# Nanobody design against thymidylate kinase

The target is thymidylate kinase from Atribacteria bacterium 34_868.

Target sequence: MKKGFFITLEGFEGSGKTTLAKMLHHIFLKNGFNALLTKEPGGTLVGDKIRKILLERESEGLGYKAELLLFAASRAENVRINIRPALEKGLIVISDRYFDSTTAYQGFGRGINMDIIEYLNKFAVEEVIPDLINLN

Starting nanobody, numbered sequentially: EVQLVESGGGLVQAGGSLRLSCAASGSININLLTRWYRQAPGKQRELVASILITGNTNYVDSVKGRFTISRDNAENTLYLQMNSLKPEDTAVYYCWDLVFREGPKRYWGQGTQVTVSS

Modelled complex:
């Protein structure tokens, strides 16, 4: 079975993460590699509906637990439909992932149970693990 | 195949400076991510600094402000400028490369000794 290479970019959006993801995608394509750029939430039919709900969350009074679960659900669909199939075909996958916790961290406040967040992330991605995370 | 050769190590007094070089030989399509690691006697190898093909860098906290990683893409050479050296910086320093030729491959250099005397 062919295995691609999975790169994720995590952290605060205002630091140029989206620009970096686009630059990496361009570099890989320019050098003859097949590469998929993905961004969350969204990316699937169901994920796009979830994205719409999340974009309206401030005006709707969405609770932080529901917000967290919706991000996880969108991720699970993106992994199932886009990321896993691309990696199995040998593509390079670059994900502008949404674990920048600035907004979600402030919404959770002090005392957020990080074990639950880690569990949901592992559940949503199953065994699809990044080969490279950020600059590490 | 790609080979990585470090140079520039040696003995230096505390407060001094050294510049390590890592020369990559062989055909490389993309040199995506390059790192310096170090291993002190009796300790595990630890990440020191990294540089991405886009120029973005990262450093372990203990070397921030003292060490600078850089790369000369035309010469396929990675550098680590080490200033204000301390005895605790004594280690074998290794360069590490993640390159794409046909696909991704990771390479290690053989290491260069840095000894900082008090």
């Amino acid at each position: 079975m062919k295995k691609g290479f999975f790169i994720t970019l995590e952290g605060f959006e205002g630091s140029g993460k989206t620009t970096l993801a686009k630059m990496l995608h361009h570099i890989f394509l320019k050098n003859g590699f097949n590469a998929l750029l993905t961004k969350e939430p969204g990316g699937t039919l169901v994920g796009d509906k979830i994205r719409k709900i999340l974009l309206e969350r401030e005006s709707e009074g969405l609770g932080y637990k529901a917000e967290l679960l919706l991000f996880a659900a969108s991720r699970a669909e993106n992994v199932r439909i886009n990321i896993r199939p691309a990696l199995e075909k040998g593509l390079i996958v670059i994900s502008d992932r949404y674990f920048d916790s600035t907004t979600a961290y402030q919404g959770f406040g002090r005392g957020i149970n990080m074990d639950i967040i880690e569990y949901l992330n592992k559940f949503a991605v199953e065994e699809v693990i990044p080969d490279l995370i950020n600059l590490n | 195949e790609v080979q990585l050769v470090e140079s520039g190590g040696g003995l230096v007094q505390a407060g001094g400076s050294l510049r390590l070089s890592c020369a990559a030989s062989g055909s490389i399509n993309i040199n995506l991510l390059t790192r310096w690691y170090r291993q002190a006697p009796g300790k595990q190898r630890e990440l020191v600094a990294s540089i991405l093909i886009t120029g973005n860098t990262n450093y372990v906290d203990s070397v921030k402000g003292r060490f600078t990683i850089s790369r000369d893409n035309a010469e396929n050479t990675l550098y680590l400028q080490m200033n204000s050296l301390k005895p605790e910086d004594t280690a074998v320093y290794y360069c590490w490369d993640l390159v794409f030729r046909e696909g991704p491959k990771r390479y290690w250099g053989q290491g260069t000794q840095v000894t900082v005397s008090s």

All structures and binding outcomes here are computed predictions, and none comes from an assay.

## Trial 1: S50I and F100Y

Binder S50, in CDR2, has no steady target contact, while F100, in CDR3, sits against target F5, F28, F33 and I92. Our model suggests that S50I with F100Y greatly hinders recognition of the target, so the starting design remains the parent sequence.

The variant has no reliable pose. Tyrosine may bring a hydroxyl into a hydrophobic cluster with no partner for it, although the added bulk at position 50 could also be responsible.

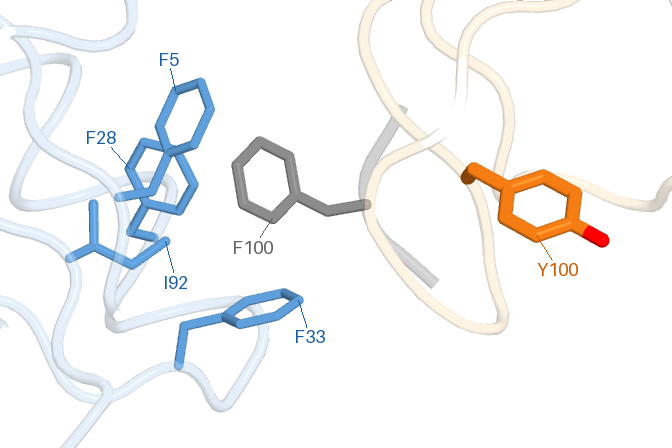
F100Y overlaid on the parent pose near target F5, F28, F33 and I92, with the old side chain gray, the new one orange and target residues blue. Each close-up shows one of several predicted models, with close polar atoms joined by dashes; the text follows the consensus of the predictions, so the two can differ.

## Trial 2: N29I and I30L

In CDR1, binder N29 touches target F33, and I30 touches target F28, N31 and F33. The predicted binding comparison of N29I plus I30L with the parent sequence gives the advantage to the variant, which becomes the new parent sequence.

Both positions keep their partners, but the pose shifts. Binder R35 gains a hydrogen bond to target N136, and binder L98 moves from target F5 to L135. Binder P104 reaches target L132 as L33 leaves it, and binder T54 loses target L20. Isoleucine plausibly suits the aromatic ring of target F33 better than polar asparagine does, though the two substitutions are not separated here.

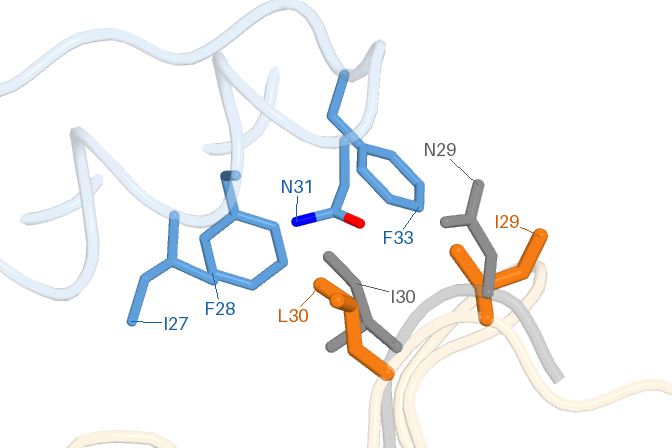
N29I and I30L with target I27, F28, N31 and F33.

## Trial 3: L98K and R101K

In CDR3, binder L98 rests on target L132 and L135, and R101 only grazes target F33. Against the target, the L98K and R101K variant is predicted to perform far worse than the parent sequence.

No dependable pose emerges. R101K preserves the charge at a marginal contact, so the likelier cost is placing a charged lysine against two target leucines.

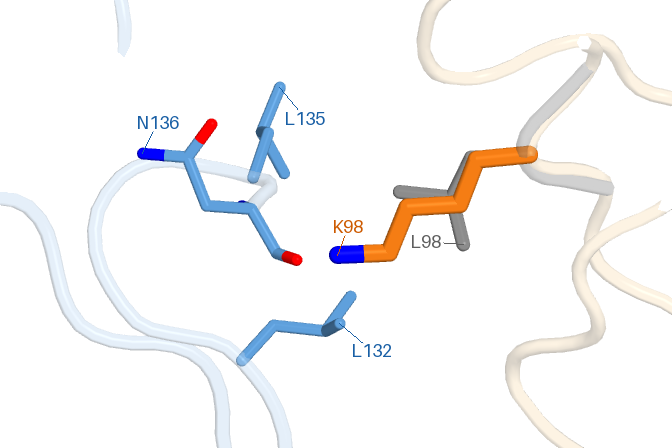
L98K overlaid on the parent pose near target L132, L135 and N136.

## Trial 4: L30I and E102D

Binder L30 contacts target F28, N31 and F33, while E102, in CDR3, brushes target F5. With L30I and E102D, the binder likely ranks alongside the parent sequence, which is retained.

I30 keeps all three partners and adds target I27, and D102 remains peripheral. Either leucine or isoleucine appears to fit position 30. This hints that N29I matters more in trial 2, although E102D clouds the comparison.

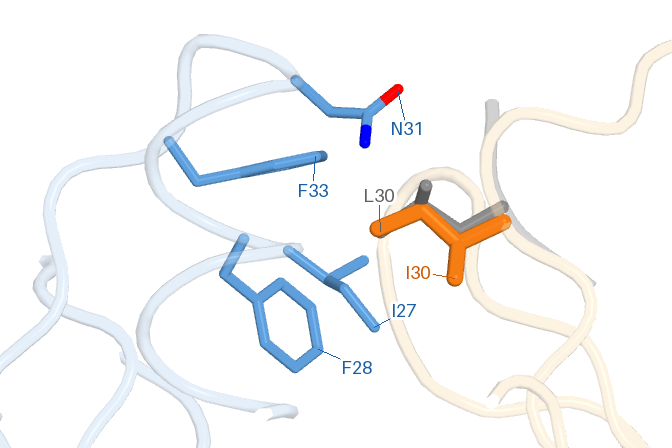
L30I with target I27, F28, N31 and F33.

## Trial 5: L32K and R101N

Binder L32, in CDR1, lies against target F28, and R101 makes only glancing contact with target F33. Our model suggests that L32K with R101N severely hinders recognition of the target.

The variant cannot be placed with confidence. A charged amine is probably a poor replacement for leucine beside an otherwise hydrophobic patch, though losing R101 may contribute.

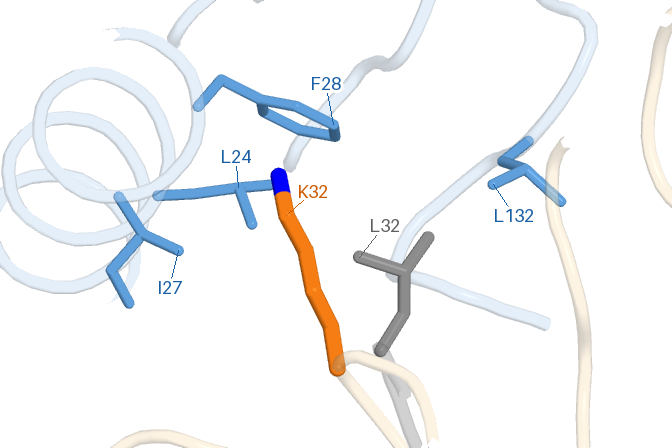
L32K overlaid on the parent pose near target L24, I27, F28 and L132.

## Trial 6: L32V and R106N

Binder L32 touches target F28, and R106, in CDR3, hydrogen-bonds to the backbone of target N136. In predicted binding, the parent sequence has a large advantage over L32V plus R106N.

V32 still reaches target F28, but N106 has no steady contact. The pose shifts, breaking the bond from binder R35 to target N136 and trading contacts elsewhere. N136 ends the target chain as modelled, and the shorter, neutral asparagine may be unable to hold it. The smaller valine could also loosen the fit.

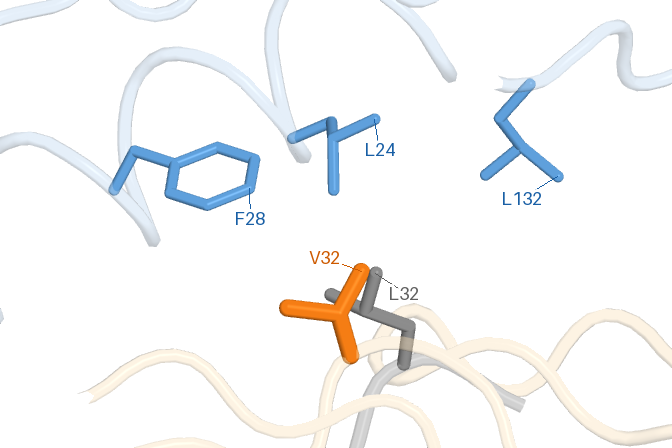
L32V with target L24, F28 and L132.

## Trial 7: L98I and F100L

Binder L98 covers target L132 and L135, and F100 nestles among target F5, F28, F33 and I92. The L98I and F100L variant is expected to perform far worse against the target than the parent sequence.

There is no reliable pose, even though both side chains stay hydrophobic. Shape may therefore matter: leucine lacks phenylalanine's broad ring, and isoleucine branches closer to the backbone than leucine does.

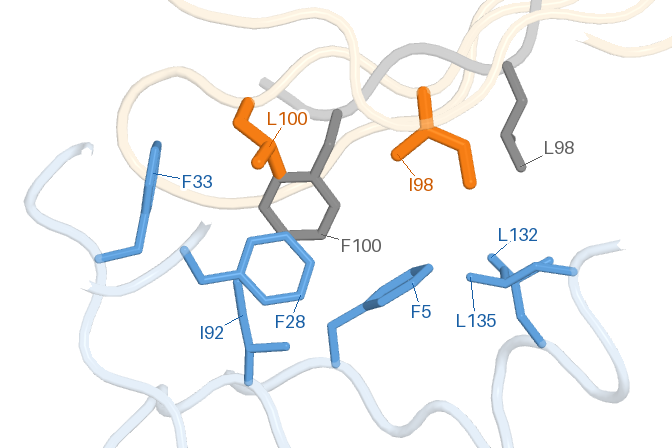
L98I and F100L with target F5, F28, F33, I92, L132 and L135.

## Trial 8: R35Y and P104N

Binder R35, in CDR1, hydrogen-bonds to target N136, and P104, in CDR3, leans on target F5 and L132. With R35Y and P104N, the binder likely ranks far below the parent sequence.

The model finds no convincing placement. Tyrosine lacks arginine's charge and flexible reach, while asparagine replaces a rigid, nonpolar ring that may shape CDR3. Either could explain the loss.

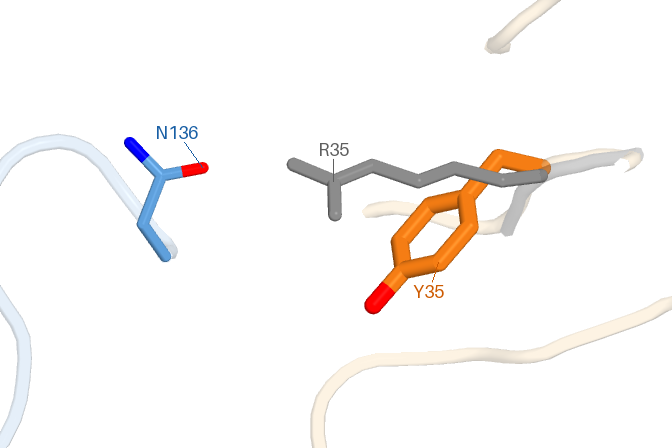
R35Y overlaid on the parent pose near target N136.

## Trial 9: I29L and F100V

Binder I29 touches target F33, which F100 also contacts along with target F5, F28 and I92. Our model suggests that I29L with F100V strongly hinders recognition of the target.

The pose is uncertain. I29L is the milder change, whereas valine is probably too small to bridge the target residues that phenylalanine spans.

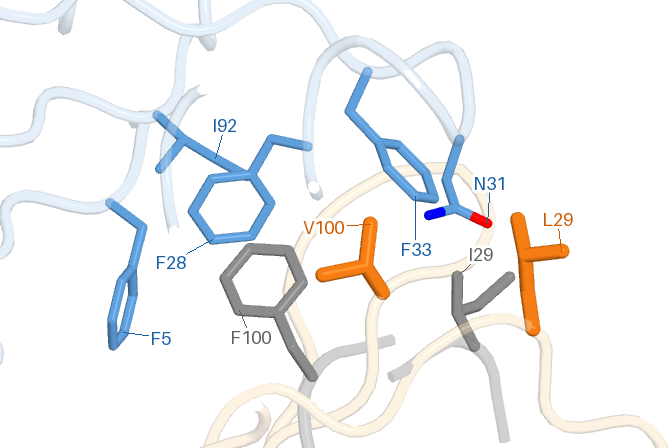
I29L and F100V with target F5, F28, N31, F33 and I92.

## Trial 10: L32V and P104V

Binder L32 meets target F28, and P104 meets target F5 and L132. The computed binding comparison heavily favors the parent sequence over L32V plus P104V.

No trustworthy pose results. L32V still allows a pose in trial 6, so the further disruption may come from losing proline's backbone constraint, which a nonpolar valine cannot supply.

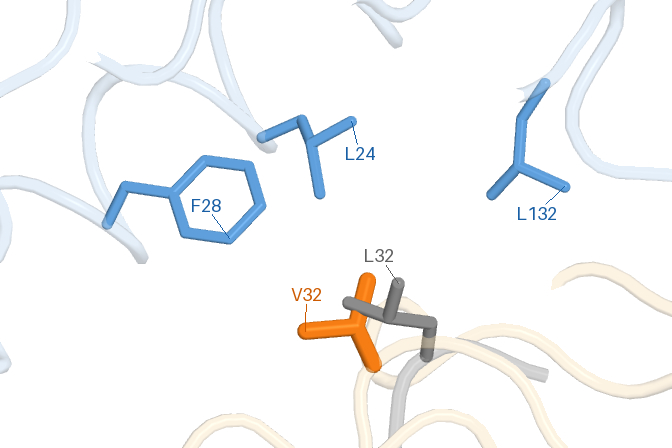
L32V with target L24, F28 and L132.

## Trial 11: E102D and R106D

Binder E102 skims target F5, and R106 bonds to the backbone of target N136. Against the target, the E102D and R106D variant is predicted to perform much worse than the parent sequence.

Neither aspartate makes a steady contact. In the shifted pose, binder R35 loses target N136, L33 loses target L135, and L98 loses target L132. Since E102D appears tolerated in trial 4, R106D is the likelier cause. Aspartate cannot donate arginine's hydrogen bond and may be repelled by the target's terminal carboxylate.

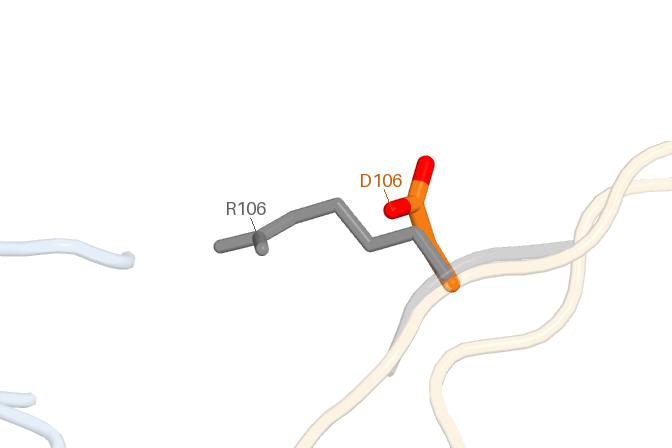
R106D with the parent overlaid on the variant's pose, where no target residue is near enough to be drawn.

## Trial 12: L52M and L98D

Binder L52, in CDR2, contacts target L20, and L98 contacts target L132 and L135. With L52M and L98D, the binder likely ranks far below the parent sequence.

The variant lacks a credible pose. Methionine keeps position 52 hydrophobic, so suspicion falls mainly on aspartate, whose charge would be costly to bury against leucines, as with lysine in trial 3.

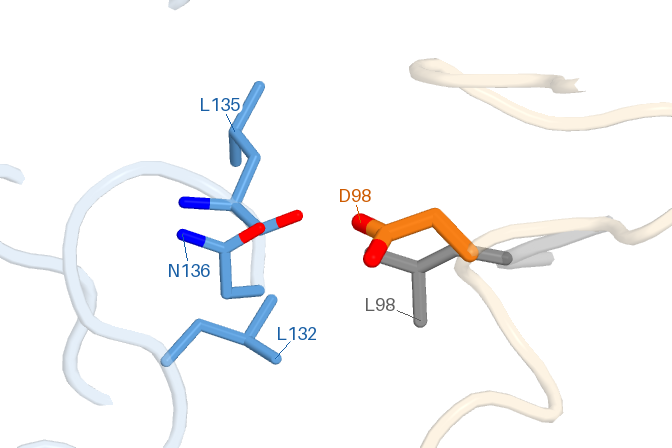
L98D overlaid on the parent pose near target L132, L135 and N136.

## Trial 13: R35P and L52V

Binder R35 hydrogen-bonds to target N136, and L52 rests on target L20. Our model suggests that R35P with L52V greatly hinders recognition of the target.

No pose can be assigned with confidence. Proline removes the hydrogen-bonding side chain and may distort the binder's backbone, while valine may fall short of target L20.

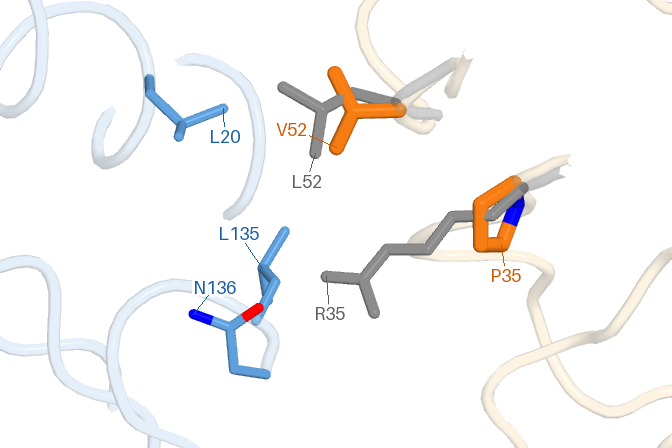
R35P and L52V overlaid on the parent pose near target L20, L135 and N136.

## Trial 14: T54V and E102K

Binder T54, in CDR2, touches target M23, while E102 lies at the fringe of target F5. For predicted binding, the parent sequence has the advantage over T54V plus E102K.

V54 contacts target L20 as well as M23, and K102 just grazes target F33. As the pose shifts, binder R106 gains a bond to the backbone of target D131, but binder R35 loses target N136, L30 loses target F33, and L98 swaps target L132 for F5. The gains apparently do not offset these losses, and either substitution could drive the shift.

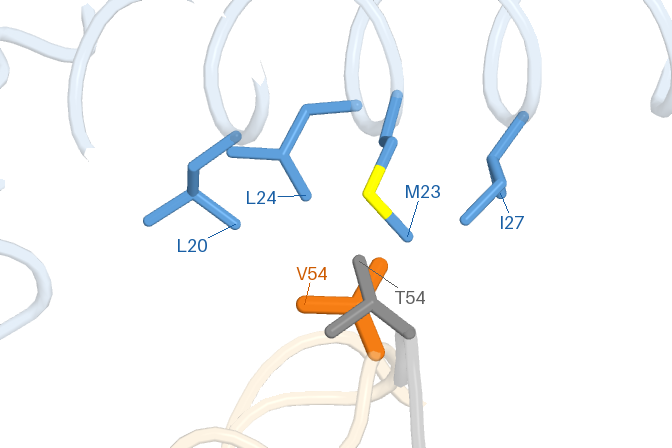
T54V with target L20, M23, L24 and I27.

## Trial 15: L32V and R106H

Binder L32 sits on target F28, and R106 engages the backbone of target N136. The L32V and R106H variant is expected to perform far worse against the target than the parent sequence.

V32 keeps its partner, but H106 finds no lasting contact. The shifted pose adds contacts with target L20, while binder R35 loses target N136 and L98 loses both target leucines. Histidine, like asparagine and aspartate, may lack the reach and positive charge needed here. L32V is never tried alone, so its share is unknown.

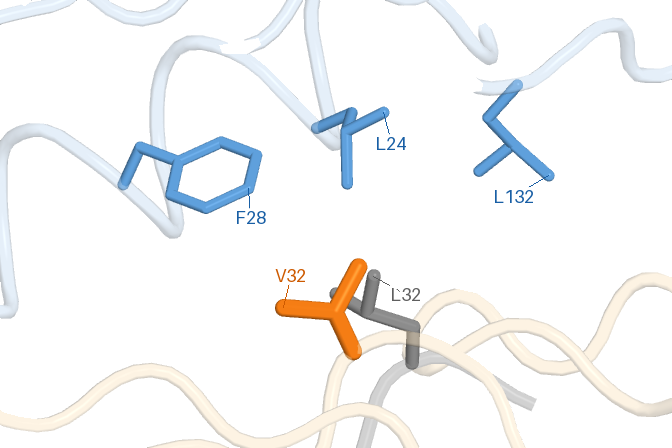
L32V with target L24, F28 and L132.

## Trial 16: L32I and T54L

Binder L32 contacts target F28, and T54 contacts target M23. With L32I and T54L, the binder likely ranks below the parent sequence.

Both positions gain partners: I32 adds target L24, and L54 adds target L20 and I27. Elsewhere the changes are mixed, with binder R35 losing target N136, L98 trading target L135 for F5, and P104 losing target L132. As in trial 14, extra packing on the target helix may come at the expense of the hold on the chain's end.

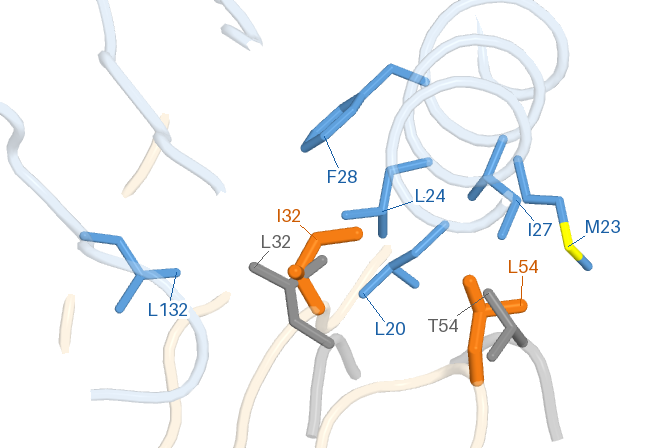
L32I and T54L with target L20, M23, L24, I27, F28 and L132.

## Trial 17: L33R and V99I

Binder L33, in CDR1, touches target L135, while V99, in CDR3, has no steady target contact. Our model suggests that L33R with V99I enhances recognition of the target, and both substitutions are carried forward.

R33 hydrogen-bonds to the backbone of target N134 and L135, and also to N136. Binder L52 gains target L135, while I99 remains uninvolved. Arginine's long side chain and multiple donors plausibly suit the exposed backbone here, although an indirect effect of V99I cannot be excluded.

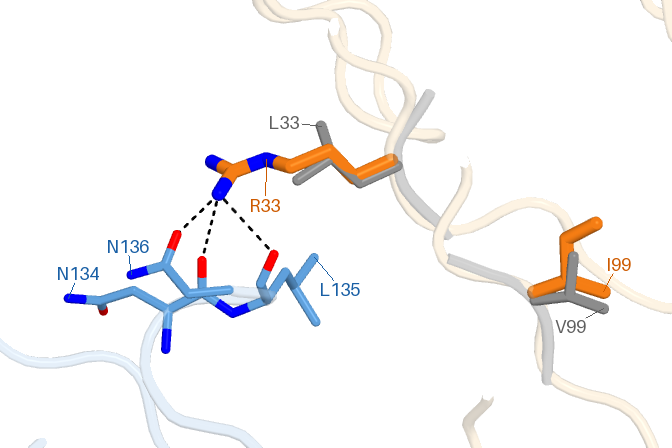
L33R and V99I with target N134, L135 and N136.

## Final design

The best design carries N29I, I30L, L33R and V99I. It is predicted to bind far better than the starting nanobody, with moderate confidence in the modelled interface.

Final sequence: EVQLVESGGGLVQAGGSLRLSCAASGSIILNLRTRWYRQAPGKQRELVASILITGNTNYVDSVKGRFTISRDNAENTLYLQMNSLKPEDTAVYYCWDLIFREGPKRYWGQGTQVTVSS

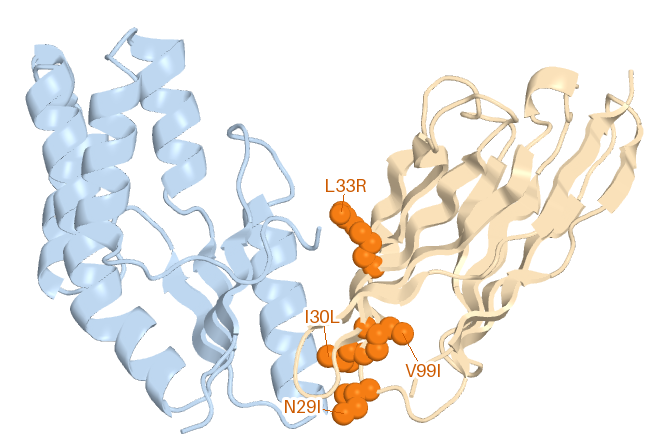
The final complex, with the target pale blue, the binder pale orange and side chains that differ from the start shown as orange spheres.

## What the target wants from a binder

The predictions favor closely fitted hydrophobic side chains on the target's nonpolar face. Binder F100 spans target F5, F28, F33 and I92, supported by I29, leucine or isoleucine at position 30, and L32. Binder L98 and P104 cover target L132 and its surroundings, while L52, I53 and T54 line the target helix at L20, M23 and I27.

At the target's N134 to N136 tail, the predictions favor long, positive hydrogen-bond donors, namely arginines at binder positions 33, 35 and 106. This preference could depend on the modelled chain ending at N136.

They disfavor charge at binder positions 32 and 98, replacement of F100, P104, R35 or R106, and added helix packing that sacrifices the bond between binder R35 and target N136. Because substitutions are tried in pairs, these preferences for individual positions remain inferences.